Biochemist: A glutamate juts from a helix, a negative charge among alanines and leucines, on our target, the [ribosomal protein bS18]-alanine N-acetyltransferase from Shewanella. The binder is a nanobody, and both chains are numbered sequentially.

Target: MPMTLTLKTLSKEDAPKLHELESACHSFPMSLSNLETCFGRFYHVIGLFDDEEMLGFSILHQLFEDATLMDICVRPDAQGQGLGKRLTEALIELAATQGAERMMLEVRASNERAIALYRQMGFEQVGMRANYYQLEQGKEDAILMERLF

Starting nanobody: QVQLVESGGGSVQAGGSLRLSCAASGNTSSILRMGWFRQGPGKEREGVASILTKVGLLYYTDSVKGRFTISQDNAKNTIYLQMNSLKPEDTAMYFCAGITKKRGTWEDPSSYDYWGRGTQVTVSS

Co-folded model of the target and the binder:
Amino acid sequence: MPMTLTLKTLSKEDAPKLHELESACHSFPMSLSNLETCFGRFYHVIGLFDDEEMLGFSILHQLFEDATLMDICVRPDAQGQGLGKRLTEALIELAATQGAERMMLEVRASNERAIALYRQMGFEQVGMRANYYQLEQGKEDAILMERLF
Amino acid sequence: QVQLVESGGGSVQAGGSLRLSCAASGNTSSILRMGWFRQGPGKEREGVASILTKVGLLYYTDSVKGRFTISQDNAKNTIYLQMNSLKPEDTAMYFCAGITKKRGTWEDPSSYDYWGRGTQVTVSS
């Protein structure tokens, strides 16, 4: 059966499901309470569904012309099917309609696949935070990327 | 110049269904968002549902979530509103609207550049 993919906005009642996916996606996931703050003013939380099943989400924070991709997660068993691209495109388009002039993100330096995707989508590296992300042993750098509208 | 034409309105009993259509013509490639608004007698126009047409991101007002579905057929430059489980309080003139350049939230009527003439939906108890 072909997937029927739907993108839609989420509400605070969805936070437990988001935390479940967040924990499956990231070694050092955002806490449930931090995820709940992402349903506040200036935040937009987008879910990607196959019918009623959530396959991933992304979170935008935007204050006037300044947009930030706060988080993105595709359920591990659904990765490799372009869903991360779909979720990122949704944030870019939403931000554009809301008057964004720039979108920022931070990504682990080792995440070559995500960095390549972001470059394809118009992001360029603009900086680095040394030893920003935790690892099991030590830390790794964060790459700061920016897309201009 | 964009023109929007709604169709599909009518009268139904509570619990029934209707499907509205909005065909866009003219410079349709410039449309960023299309949506449905409604206005009951003596009330302000309120947002019902919208779609970011390029990516298919869907929005709904709380009172219709789970009952109404917005969709699009880009080949026909048309959006639809499938309205199920209709209630008397859904009675209103329904308007199609589109944004090409404005900023704002999806539910703010002042953010929309183009409007159709509306189609009446009447739900009797």

Structural biologist: That is the target's Glu93. The nanobody's CDR2 loop covers it and runs along a neighbouring target strand, Thr6 to Thr9, while CDR1 reaches the helix at Thr97. All these structures and binding effects are computed, and only experiments could confirm them.

Biochemist: What does the nanobody mutation L57F do?

Structural biologist: It brings a large predicted loss. Leu57, in CDR2, nestles between strand and helix against the target's Leu7, Lys8, Ile46 and Leu94. With phenylalanine the model finds no reliable pose, perhaps because the rigid ring is too bulky.

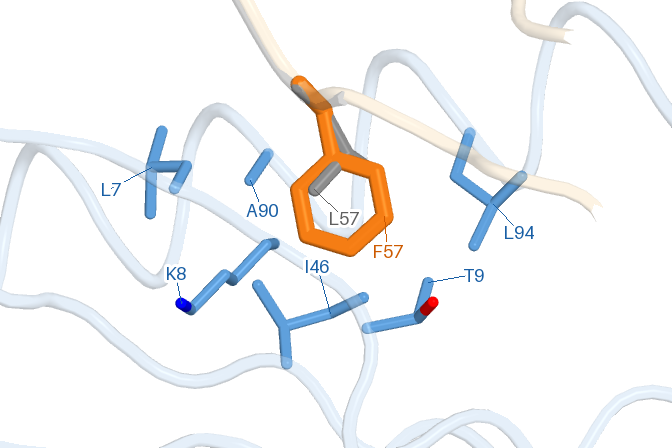
L57F overlaid on the earlier pose, with the old side chain gray, the new one orange and target residues, including Leu7, Ile46 and Leu94, blue. Only one of the repeated predictions is pictured each time, with dashes for its possible hydrogen bonds; some don't hold up in repeat predictions, and the text doesn't count them.

Biochemist: And L32H, in CDR1?

Structural biologist: Predicted affinity rises sharply, and this mutant becomes the current lead. Leucine and histidine both rest on the target's Thr97. A polar ring might suit threonine's hydroxyl, but the contacts don't explain the gain.

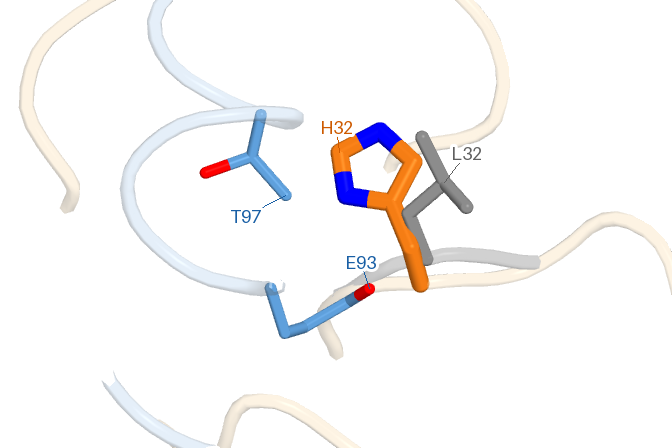
L32H with the target's Glu93 and Thr97.

Biochemist: How about L57M?

Structural biologist: The predicted effect is negative. Methionine keeps the target's Leu7 and Ile46 and trades Lys8 for Leu94. It is still hydrophobic, but its flexible, unbranched chain may fit less snugly.

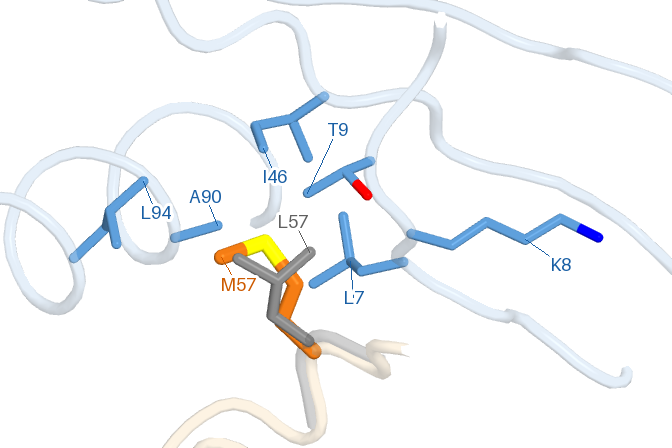
L57M among the target's Leu7, Lys8, Ile46 and Leu94.

Biochemist: And asparagine there, L57N?

Structural biologist: Predicted affinity falls steeply, and no dependable pose remains. Asparagine resembles leucine in shape, but burying its amide against the target's Leu7 and Ile46 would probably cost hydrogen bonds to water with little in return.

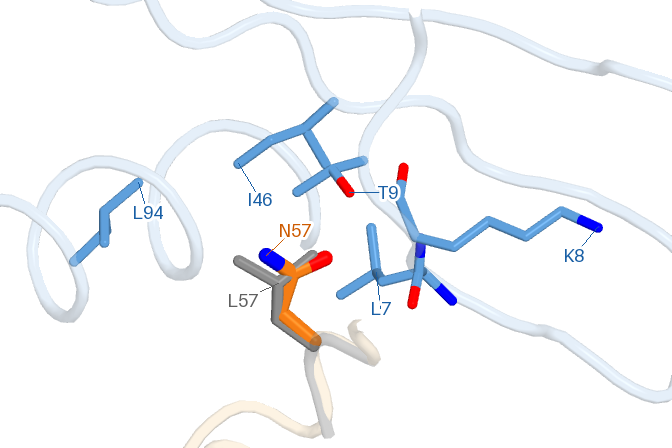
L57N overlaid on the earlier pose, near the target's Leu7, Ile46 and Leu94.

Biochemist: What about K54I, G56A and Y59P together?

Structural biologist: A large predicted loss, with the nanobody's placement uncertain. In the current lead, Lys54 leans on the target's Glu93, Gly56 grazes Leu7 and Tyr59 covers Thr9. Removing a charge or restricting the CDR2 backbone could each matter, so I can't blame one mutation.

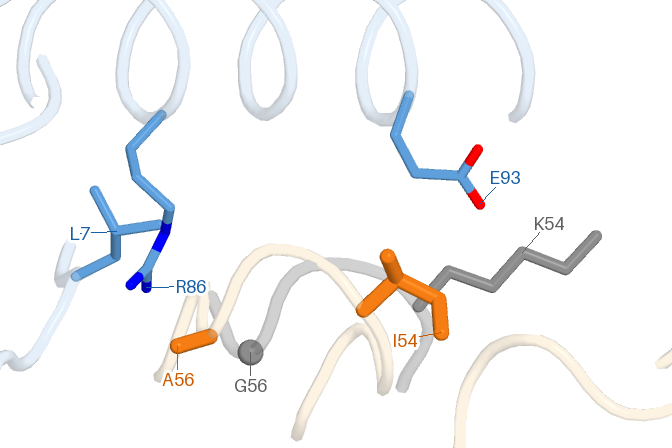
K54I and G56A overlaid on the earlier pose, with the target's Leu7, Arg86 and Glu93.

Biochemist: What happens in CDR3 with G104A?

Structural biologist: The predicted effect is positive, making this the current lead. Glycine has no consistent target contact, and alanine only brushes Thr97. Elsewhere, the nanobody's Leu57 picks up the target's Thr9, and Leu58 picks up Lys8. Alanine may help indirectly by steadying the loop.

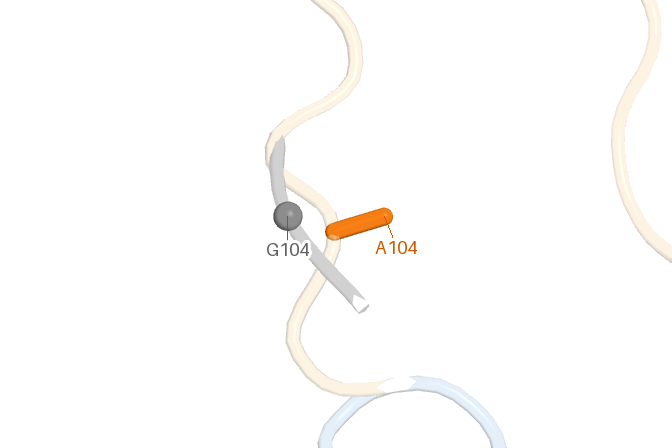
G104A, with no target residue close enough to be drawn.

Biochemist: And Y59M, back in CDR2?

Structural biologist: Predicted affinity is essentially unchanged, so tyrosine stays. Methionine lies against the target's Thr9 as tyrosine does, and the nanobody's Leu57 adds contact with the target's Leu94. The aromatic ring seems dispensable.

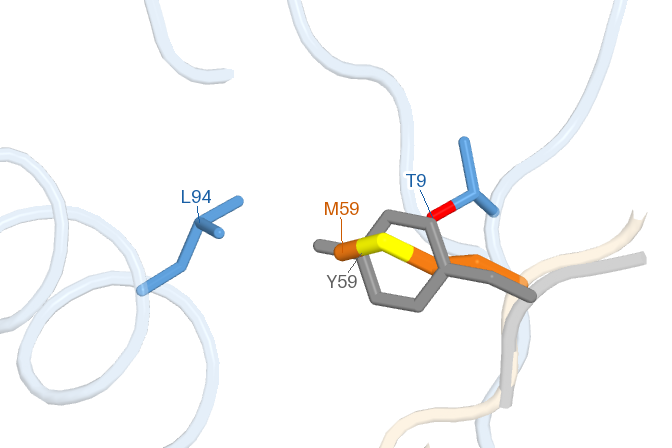
Y59M with the target's Thr9 and Leu94.

Biochemist: What does L57A give?

Structural biologist: A strongly negative predicted effect, and no trustworthy pose. Leucine spans the target's Leu7, Lys8, Thr9 and Ile46, and a lone methyl group presumably leaves that space unfilled.

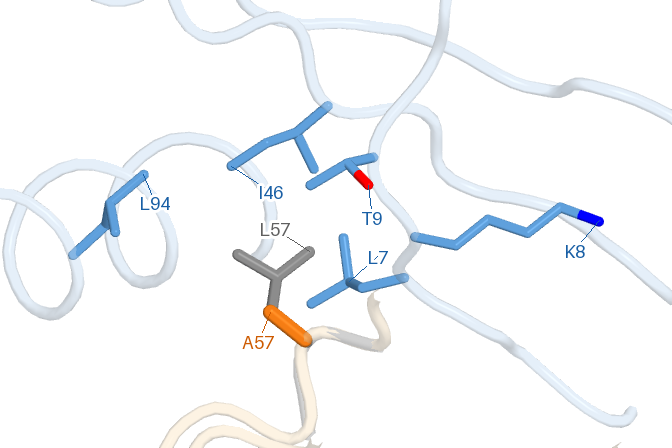
L57A overlaid on the earlier pose, beside the target's Leu7, Lys8, Thr9 and Ile46.

Biochemist: How does V55P fare?

Structural biologist: Predicted affinity falls a long way. Proline keeps valine's contacts with the target's Ala90 and Glu93 and adds Leu7. The nanobody's Lys54 even forms a salt bridge with Glu93, and its Leu58 a backbone hydrogen bond to Thr9. However, its Asp62 comes close to the target's Glu13. That repulsion, or strain from proline in CDR2, may outweigh the additions.

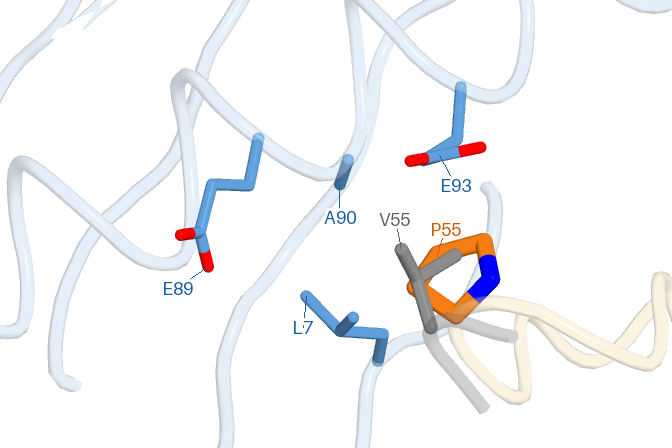
V55P with the target's Leu7, Ala90 and Glu93.

Biochemist: And its neighbour, with K54N?

Structural biologist: That is a predicted loss. Asparagine still touches the target's Glu93 and now hydrogen-bonds to it, while the nanobody's Lys102 reaches the target's Thr97. Lysine's positive charge or longer chain probably serves better beside the glutamate.

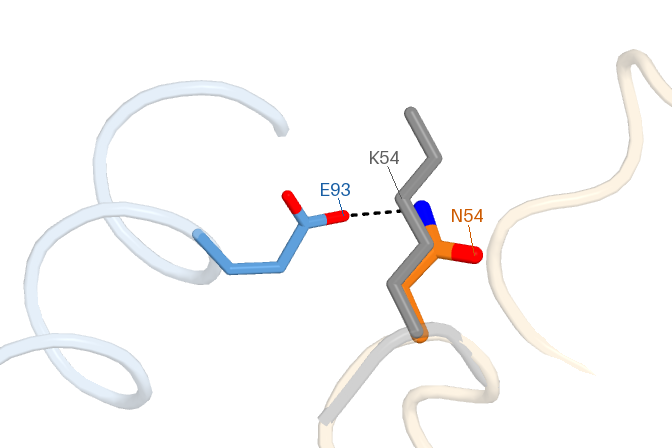
K54N beside the target's Glu93.

Biochemist: Suppose we combine V55F, L58I and Y59R?

Structural biologist: The predicted effect is heavily negative, and the model cannot settle on a pose. In the current lead, Val55 meets the target helix at Ala90 and Glu93. Leu58 touches the target's Thr6 and Lys8 and pairs backbones with Leu7 and Thr9, which Tyr59 also covers. Phenylalanine could crowd the helix, but the three mutations can't be separated.

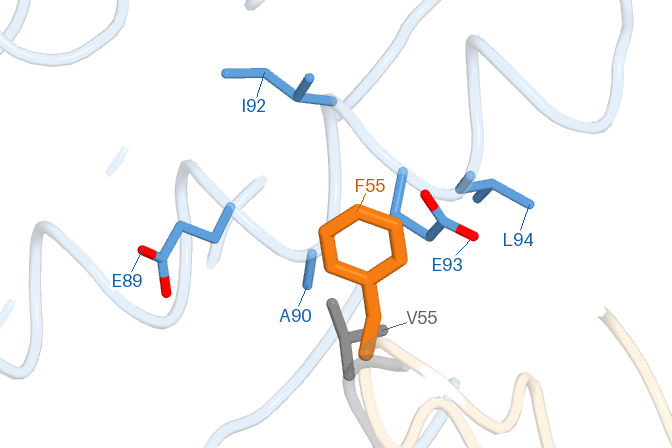
V55F overlaid on the earlier pose, near the target's Ala90, Glu93 and Leu94.

Biochemist: What about Y59N?

Structural biologist: Predicted affinity rises, and the mutant takes over as the current lead. Where tyrosine simply lies on the target's Thr9, asparagine hydrogen-bonds to it. The nanobody's framework Lys65 also bonds to the target's Ser11, although Leu57 lets go of Thr9. The new polar contacts plausibly suit this hydroxyl-bearing stretch.

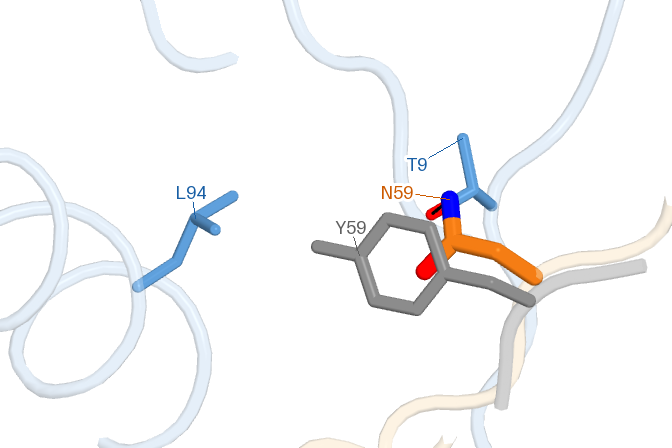
Y59N with the target's Thr9 and Leu94.

Biochemist: And L57V?

Structural biologist: Predicted affinity falls. Valine holds the target's Leu7 and Ile46 but loses Lys8. It is hydrophobic and branched, yet apparently too short to match leucine's fit.

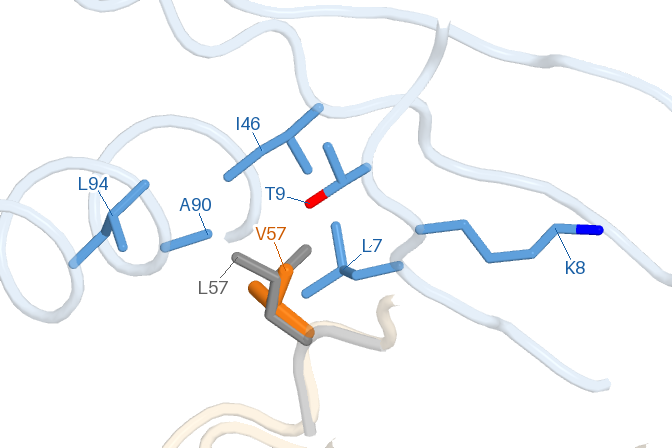
L57V among the target's Leu7, Lys8, Ile46 and Leu94.

Biochemist: What comes of R103F, in CDR3?

Structural biologist: The predicted effect is neutral, and arginine stays. Both residues make a backbone hydrogen bond with the target's Thr97, and the ring adds some packing there. Since that bond needs no particular side chain, the position may be fairly tolerant.

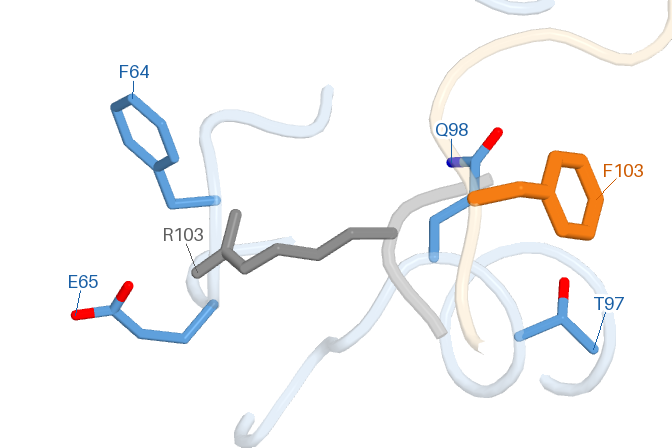
R103F near the target's Phe64, Glu65, Thr97 and Gln98.

Biochemist: How does L58V do?

Structural biologist: It gives a predicted loss. The backbone hydrogen bonds to the target's Leu7 and Thr9 survive, but the side chain's contact shifts from Thr6 to Lys8. Leucine's longer reach across the strand seems to count.

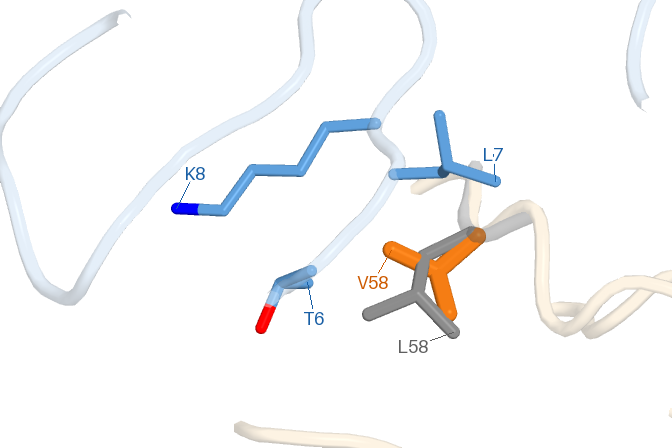
L58V along the target's Thr6, Leu7 and Lys8.

Biochemist: And R33I, in CDR1?

Structural biologist: Predicted affinity holds about level, so the current lead stands. Arginine skims the target's Leu94 and isoleucine skims Thr97, while the nanobody's Ala104 gains a backbone hydrogen bond with that threonine. Neither side chain appears to contribute much.

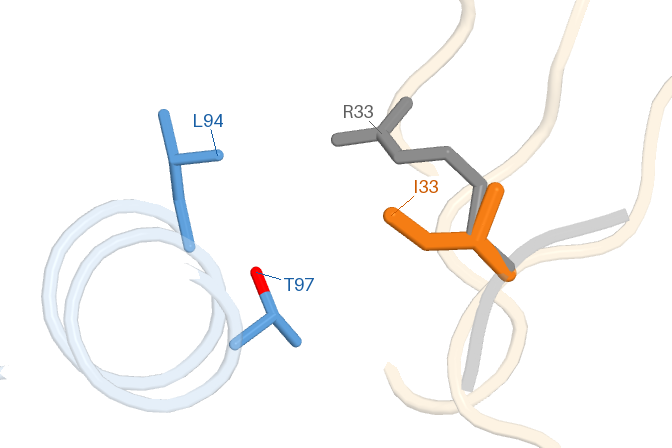
R33I with the target's Leu94 and Thr97.

Biochemist: What does V55T change?

Structural biologist: The predicted effect is negative. Threonine keeps the target's Ala90 and Glu93, adds Glu89 and hydrogen-bonds to Glu93. The nanobody's Lys54 also bonds to Glu93 through its backbone, and Leu57 reaches the target's Leu94, but Leu52 loses Thr97. That lost packing, or the cost of stripping water from a hydroxyl, may outweigh the new bonds.

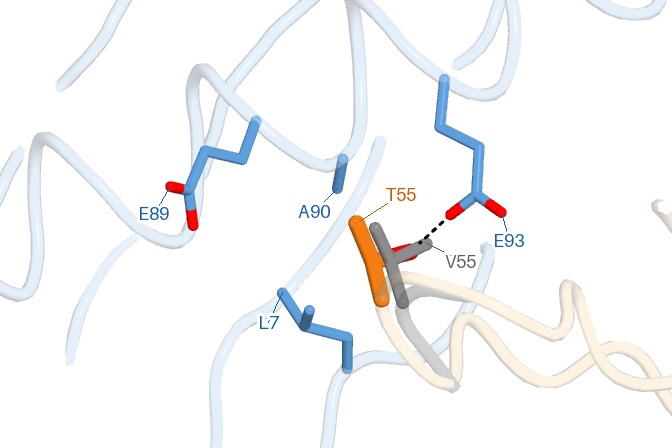
V55T against the target's Glu89, Ala90 and Glu93.

Biochemist: And H32L, R33M and N59M together?

Structural biologist: A predicted gain, and this mutant becomes the current lead. The restored Leu32 stays on the target's Thr97, and Met33 joins it there, whereas arginine only skimmed Leu94. Met59 packs against the target's Thr9, giving up asparagine's hydrogen bond. The nanobody's Leu57 gains the target's Leu94, and Ala104 bonds to Thr97 through the backbone. Broader nonpolar packing may be responsible, but no single mutation earns the credit, especially as two replace residues that helped earlier.

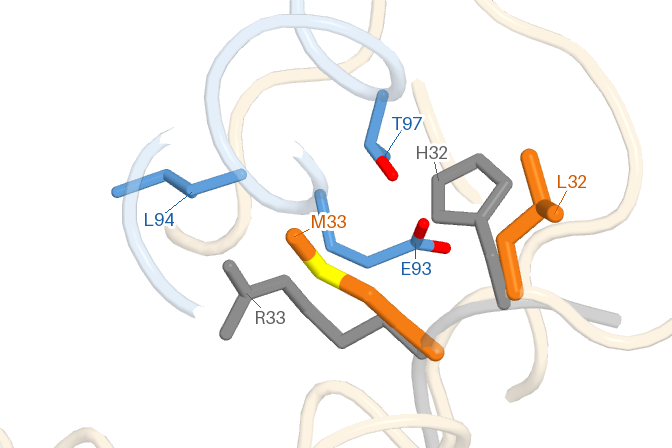
H32L and R33M with the target's Glu93, Leu94 and Thr97.

Biochemist: Which design is best overall?

Structural biologist: That last mutant, which differs from the start by R33M, Y59M and G104A. It shows a large predicted gain over the starting nanobody, and its interface is confidently modelled.

Final nanobody: QVQLVESGGGSVQAGGSLRLSCAASGNTSSILMMGWFRQGPGKEREGVASILTKVGLLMYTDSVKGRFTISQDNAKNTIYLQMNSLKPEDTAMYFCAGITKKRATWEDPSSYDYWGRGTQVTVSS

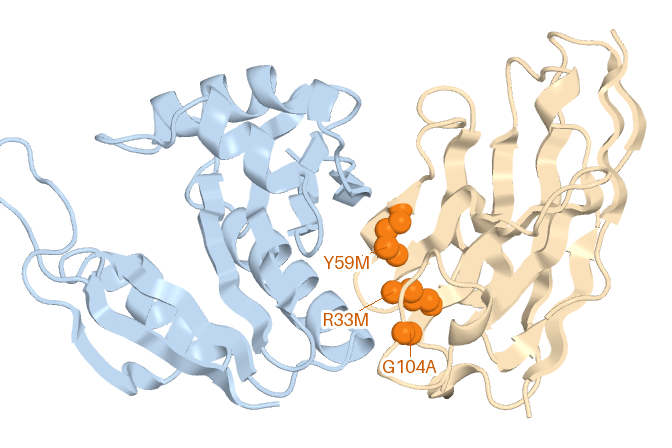
The whole final complex, with the target pale blue, the nanobody pale orange and the side chains that differ from the start as orange spheres.

Biochemist: So what does this target want from a binder?

Structural biologist: The predictions favor a CDR2 that bridges strand and helix. Leucine at 57 fits against the target's Leu7, Ile46 and Leu94 better than any alternative tried. Leucine at 58 covers the strand while pairing backbones with it. On the helix, the nanobody's Leu52, Lys54 and Val55 surround the target's Glu93, with a long, positive side chain preferred at 54 and a small, nonpolar one at 55.

Around the target's Thr97, the best design uses leucine at 32, methionine at 33 and the backbones of Arg103 and Ala104, though histidine at 32 also does well in an earlier context. Position 59 accepts either asparagine's hydrogen bond or methionine's packing. At the edges, the nanobody's Lys65 bonds to the target's Ser11, and its Arg103 forms a salt bridge with the target's Glu65.

The predictions argue against aromatic, polar or shorter residues at 57, valine at 58, proline or threonine at 55, and trading the lysine at 54 for asparagine. An extra hydrogen bond to the target's Glu93 is not enough to justify a mutation.